# Fitting a nanobody to the strands and loops of FliW

This site on the flagellar assembly factor FliW, from Desulfovibrionaceae, poses a mixed chemical problem. Greasy side chains lie among charged and polar groups, and a binder has to cover the former without leaving the latter short of hydrogen bonds.

The target sequence: MTRLGEREISTDAILHFPRGLVGLEDKRVFTLLPVREGDSPFLLLQCVTDPGLGLLVADPYSFLDDYDVKIENPDRKALKVGNIRQLAILVTVTIPQDKPEDTTLNLQGPIVINTETKIGLQIPQTEAGYPTHFRPIGS

The starting nanobody, of 117 residues: QLQLVESGGGLVQAGGSLRLSCTASGSTQLMGWFRQGPGKEREFVAVITWSGSTTYYVDSVKGRFTISRDNAKNTLYLQMNSLKSEDTAVYYCAAQVLVDGQASTYWGKGTRVTVSS

The two are predicted to dock like this:
């Protein structure tokens, strides 16, 4: 798997999610926006046709050394994978108001993007036992 | 609070052209155009990313409408060519700004476009 830190995702691209996202299956066109100037593991995944819908996402490899995302053959085909170095991984982030130390990552639902074809899928990792509320900061 | 002011609407013959403008009171990230035709819900028209290099359009306007932005002037444009009666609507400028990691969407008051046959 290509880590985000080893492969830059353009924040100036339109991304197509043919199956949408889990719980948002009718929202299929997104872009990535920077959250702040400079390098940050956080981005906003913004639905371009619904301005009220954006998800905070992060590069999980900024927080974890070992995060193995399994991508089965139907999903590899849907992403049109030619080279595994084309793929980038993002996870959704929850930052509680007034408690940024309680930030969590949903490691069970990675978002996989082919940076060349601009196709994205959310691919649940239900058999791997990953948490939905991983805390990258503190205990 | 961000303010968006549209201009450039008016009455135009079918087949004609109009250019809409939207000036923002400050910096924005994603900007776009929506429209609301008579008796219809507001619908997406076009969007442009911060750098101005990537755009996306609803199918019914592809090849006829061009979205662009000038970040030095905080201004969004919509060039509308080969206008059809179905393009008659109030056109709204929309912009998204992140404030403290939270997305906020701002809307203009709209500019009316009427395409006569």

Every structure and outcome here is computed rather than measured. Numbering runs sequentially along each chain and follows no antibody scheme. Each design makes substitutions in the binder and is compared with its parent, the best design so far.

## CDR1, beside target L33 and P34

We begin with Q to H at position 29, where the glutamine only grazes target L33 and P34. Swap in histidine and the nanobody is predicted to bind much like the parent, which stays. The histidine finds no lasting partner. Binder L30 picks up target V48 while binder L98 lets go of target V35, perhaps an even trade.

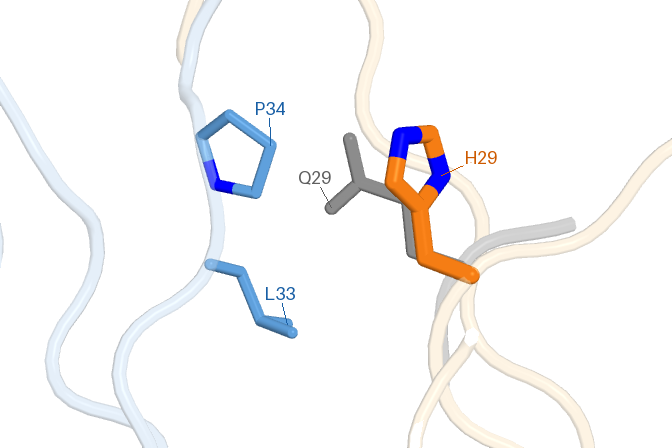
Q to H at position 29 near target L33 and P34, with the old side chain gray, the new one orange and target residues blue. These views use one predicted model apiece and draw its polar contacts as dashes; the text goes by what most predictions agree on, which may be fewer bonds.

Q to Y at position 29 puts a larger ring in place of the same lightly engaged glutamine. Given tyrosine, the model expects diminished binding, and we keep the glutamine. No reliable bound arrangement emerges, so poor accommodation of the ring is only a guess.

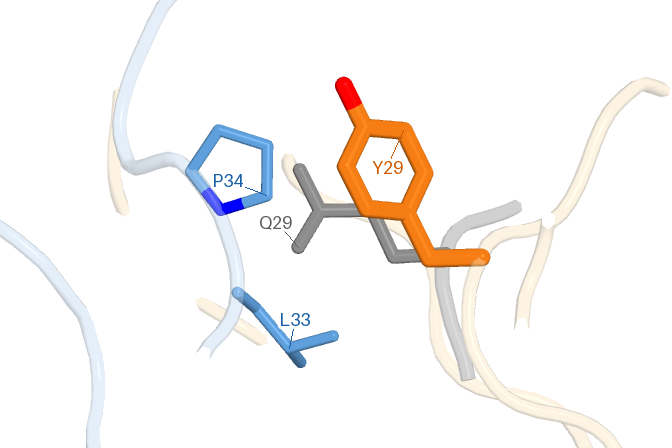
Q to Y at position 29, beside target L33 and P34.

## The patches around target I14 and V35

The next design pairs Y to E at position 56 with L to I at position 98. The tyrosine, at the end of CDR2, rests on target I14, H16, V29 and V48, and the leucine, in CDR3, on target V35 and L44. Compared with the parent, the pair produces far looser predicted binding and is dropped. The complex cannot be placed with confidence. A carboxylate on a largely nonpolar patch is a plausible cause, but the substitutions are not separated.

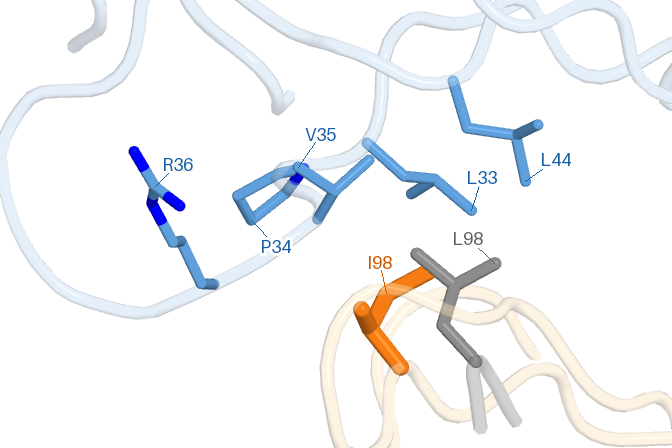
L to I at position 98, with target L33, P34, V35, R36 and L44.

Y to F at position 56 removes that tyrosine's hydroxyl, while T to V at position 105 replaces a threonine that lies against target P51 and hydrogen-bonds to its backbone. Under this variant, interaction is predicted to be disfavoured, so the parent stands. The docking is uncertain, and either missing hydroxyl could be responsible.

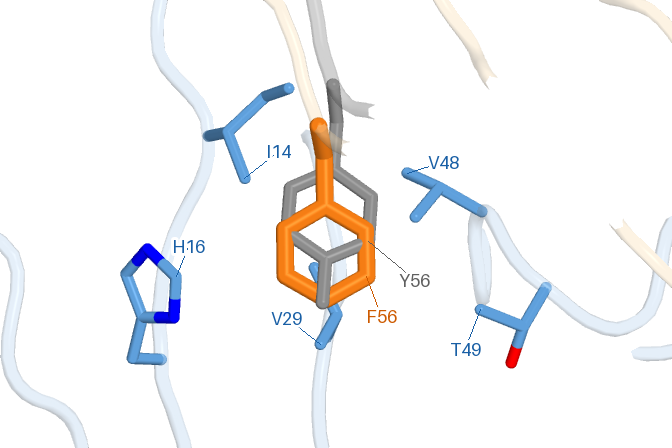
Y to F at position 56, with target I14, H16, V29, V48 and T49.

L to Q at position 98 puts an amide where leucine meets target V35 and L44. In silico, this should leave affinity about where it is, and leucine stays. Glutamine still reaches target V35 but loses L44, suggesting that this position does not need a fully hydrophobic side chain.

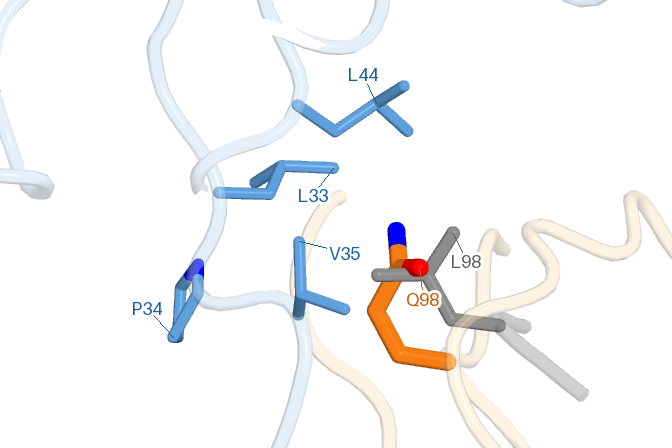
L to Q at position 98, with target L33, P34, V35 and L44.

## CDR1 and CDR2, from target P34 to D12

Q to G at position 29 removes the side chain that brushes target L33 and P34. Swap in glycine and the nanobody ends up a weaker predicted binder, which we set aside. There is no dependable pose. Such faint contacts hardly explain the loss, though added loop flexibility might.

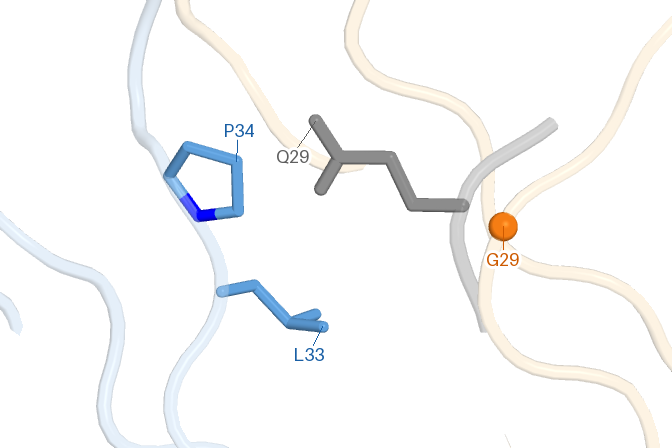
Q to G at position 29, beside target L33 and P34.

Q to W at position 29, at that same rim, comes with T to D at position 49, whose threonine hydrogen-bonds to target D12. Given both, the model expects diminished binding, and neither is kept. With no trustworthy geometry, I cannot tell whether the bulky indole or the loss of a hydroxyl facing target D12 matters more.

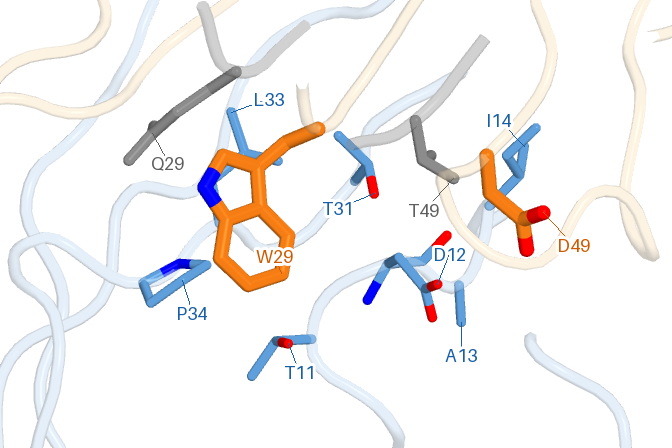
T to D at position 49 and Q to W at position 29, with target D12, I14, T31, L33 and P34 among the residues drawn.

T to N at position 49, alone, exchanges that partner of target D12 for an amide. Compared with the parent, it produces far looser modelled binding and is discarded. No convincing complex forms, perhaps because the site depends on threonine's short reach and branched shape. The contacts do not explain why this costs more than the preceding pair.

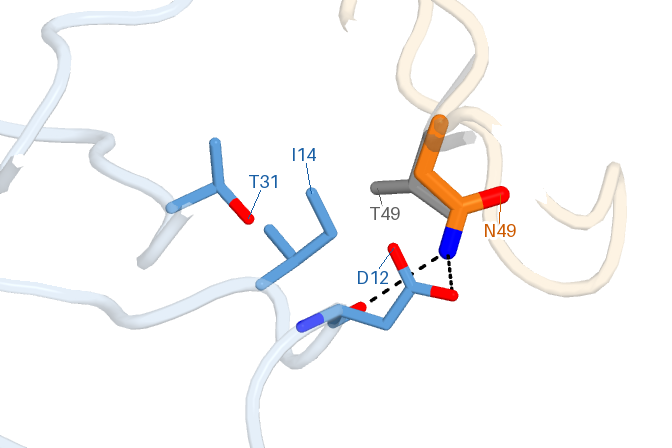
T to N at position 49, with target D12, I14 and T31.

Next come S to R at position 51 and T to L at position 54. The serine hydrogen-bonds to target D12, while the threonine bonds to that residue's backbone and lies along target D12, A13 and I14. Under this variant, interaction is predicted to be strongly disfavoured, and the parent stays. The pose is unresolved. Arginine might seem a natural partner for aspartate, but both substitutions trade a compact hydroxyl for bulk, which may disrupt a close-fitting network.

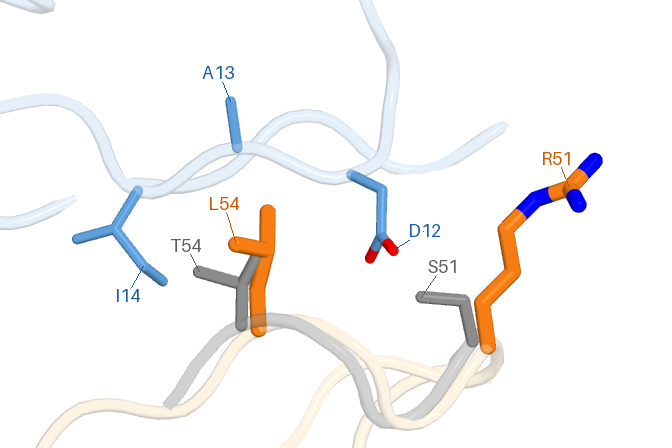
S to R at position 51 and T to L at position 54, with target D12, A13 and I14.

Y to S at position 56 takes away the ring covering target I14, H16, V29 and V48. In silico, this should lower affinity sharply, so tyrosine is retained. The model finds no secure placement, and serine is probably too small to cover the patch.

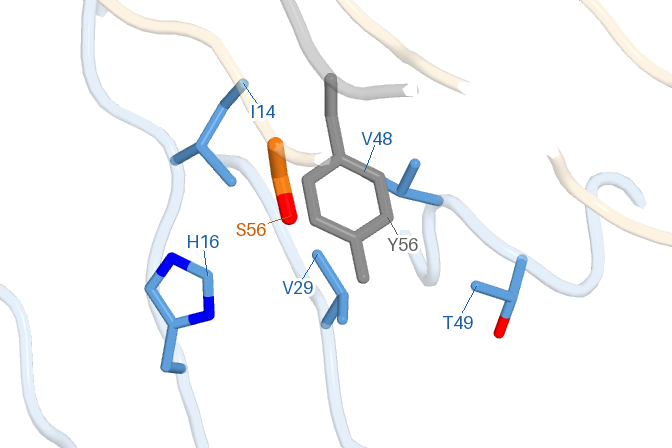
Y to S at position 56, with target I14, H16, V29, V48 and T49.

S to D at position 51 changes the serine that bonds to target D12, this time by itself. Swap in aspartate and the nanobody ends up a much weaker binder in the prediction, so serine remains. Without a firm pose, I infer that losing a donor and setting carboxylate against carboxylate both hurt.

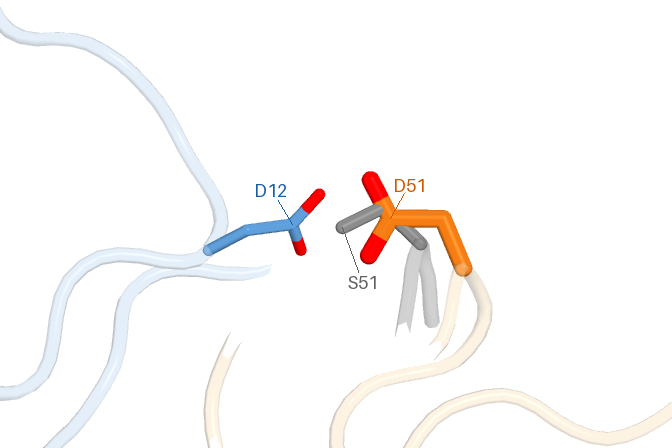
S to D at position 51, beside target D12.

Y to V at position 56 replaces the ring over target I14 and its neighbours with a small branched hydrocarbon. Given valine, the model expects greatly diminished binding, and the starting design remains the parent. The docking is again unsettled. Hydrophobicity alone appears insufficient here, and the ring's reach and broad face probably matter.

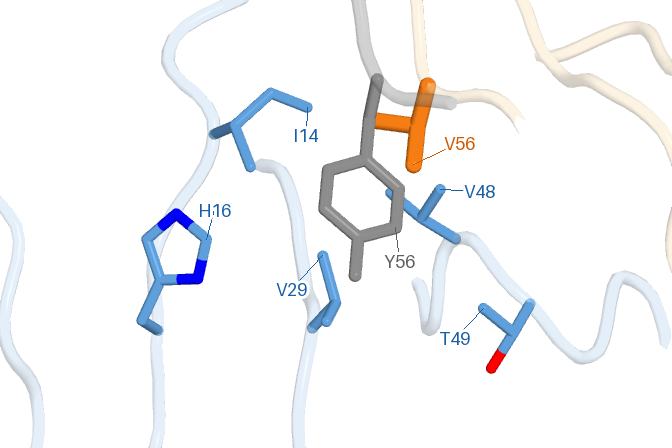
Y to V at position 56, with target I14, H16, V29, V48 and T49.

## CDR3, across target Q46, P51 and V35

Q to I at position 96 replaces a glutamine that leans on target Q46 and hydrogen-bonds both to it and to the backbone of target P51. Compared with the parent, isoleucine produces far tighter predicted binding, and this design becomes the parent. The hydrogen bonds go, as does binder L98's contact with target V35, but isoleucine nestles against target Q46 and P51. Possibly the amide's bonds never repaid the cost of shedding its water.

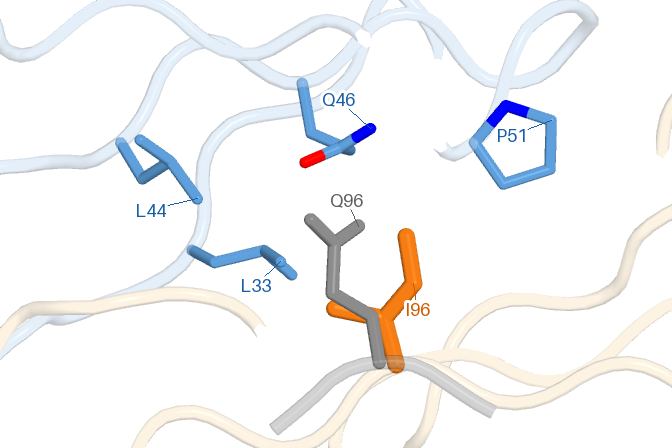
Q to I at position 96, with target L33, L44, Q46 and P51.

G to F at position 101 adds a ring where glycine scarcely reaches target V35. Under this variant, interaction is predicted to be favoured, and we carry it forward. The phenylalanine lies against target V35, R36, F42, L56 and I95, so the gain likely comes from burying a mostly hydrophobic surface that glycine leaves open.

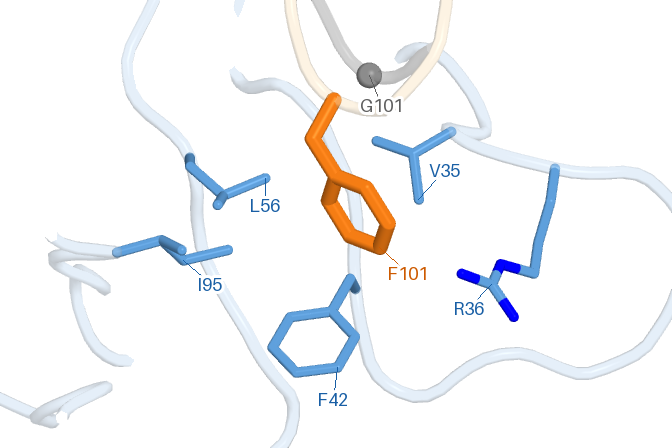
G to F at position 101, with target V35, R36, F42, L56 and I95.

L to V at position 98 comes with A to K at position 103. In the current parent, the leucine touches target L33, V35 and L44, and the alanine just skims target L44. In silico, the pair should raise affinity, and both enter the parent.

Valine keeps target L33 and V35, while lysine covers target L44 and hydrogen-bonds to target Q46 and the P51 backbone. Binder T105 gives up its hold on that proline. Elsewhere, binder T49 meets target I14, and the backbones of binder S51 and F101 bond to target D12 and the target V35 backbone, respectively. The smaller valine may make room for lysine, but neither substitution can be credited alone.

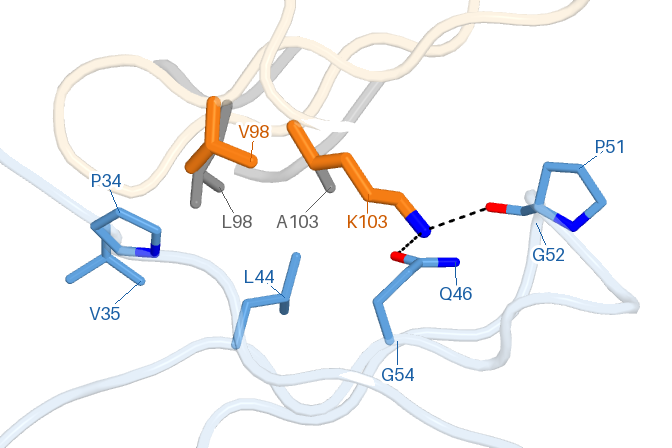
L to V at position 98 and A to K at position 103, with target V35, L44, Q46 and P51 among the residues drawn.

## Along target D12, I14 and V35

T to S at position 54 trims a methyl from the threonine, which bonds to the target D12 backbone and touches target I14. Swap in serine and predicted binding is much like the parent's, so threonine stays. Both contacts survive, suggesting that the methyl adds little.

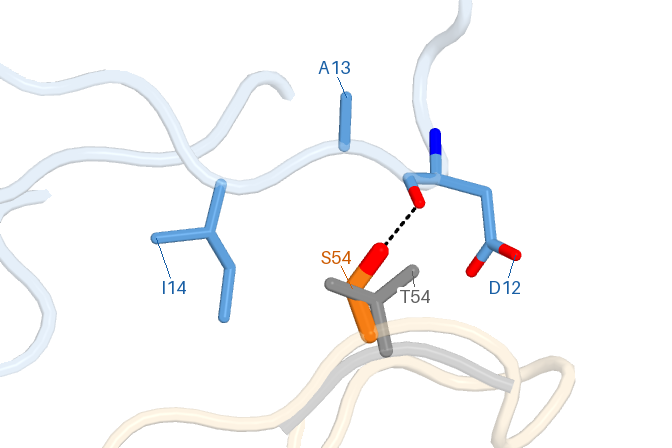
T to S at position 54, with target D12, A13 and I14.

D to Y at position 100 changes a residue whose backbone hydrogen-bonds to that of target V35. Given tyrosine, the model expects essentially unaltered binding, and we keep aspartate. The bond persists, although binder F101 loses target R36. This position probably contributes mainly through its main chain.

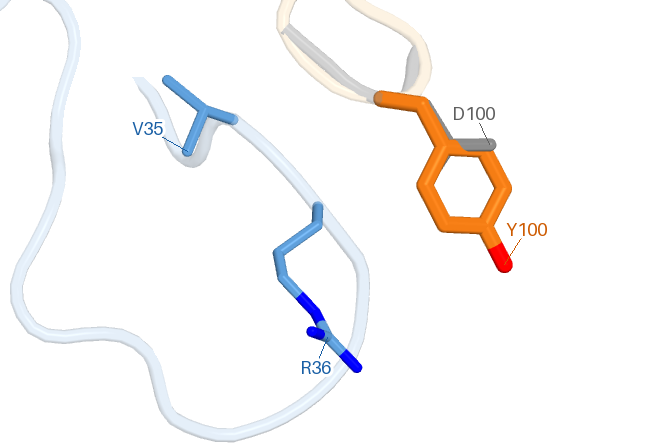
D to Y at position 100, with target V35 and R36.

T to V at position 55 exchanges hydroxyl for methyl on a residue in glancing contact with target I14. Compared with the parent, it produces roughly equivalent modelled binding and is not adopted. Valine makes no persistent contact, as would suit a peripheral position.

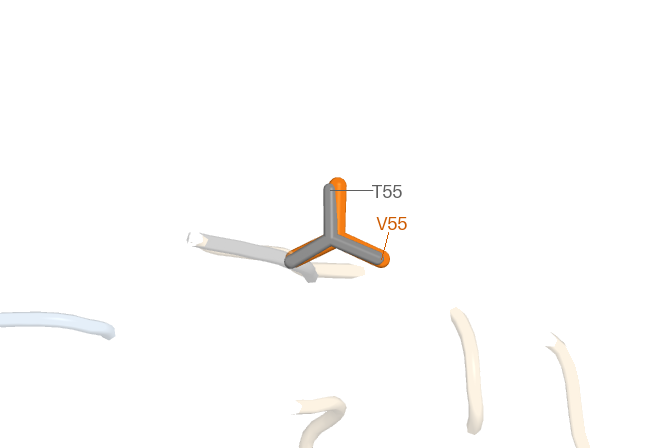
T to V at position 55, with no target residue near enough to draw.

## The whole interface

The best design carries I96, V98, F101 and K103. Its interface is confidently modelled, and its predicted binding is far better than that of the start.

Its sequence: QLQLVESGGGLVQAGGSLRLSCTASGSTQLMGWFRQGPGKEREFVAVITWSGSTTYYVDSVKGRFTISRDNAKNTLYLQMNSLKSEDTAVYYCAAIVVVDFQKSTYWGKGTRVTVSS

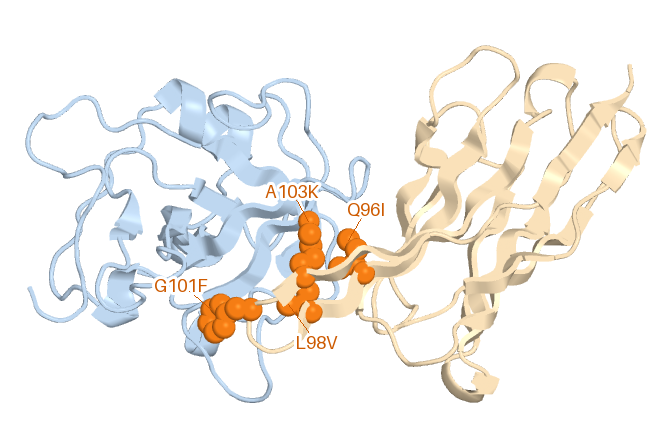
The final complex, with the target pale blue, the binder pale orange and side chains that differ from the start as orange spheres.

The predictions favour compact hydroxyl side chains around target D12, supplied by binder T49, S51, S53 and either threonine or serine at 54, with tyrosine at 56 covering target I14, H16 and V29. In CDR3 they favour a branched hydrocarbon at 96, an aromatic ring at 101, and valine at 98 together with lysine at 103. Binder L30, F34, F44, V47 and W107 complete the packing, though these, like S53, are never varied.

Binder positions 55 and 100 tolerate the substitutions tried, and 29 accepts histidine but fares worse with glycine or tyrosine. Above all, the predictions argue against giving up the ring at 56, or replacing the binder's hydroxyls around target D12 with charged or bulkier groups.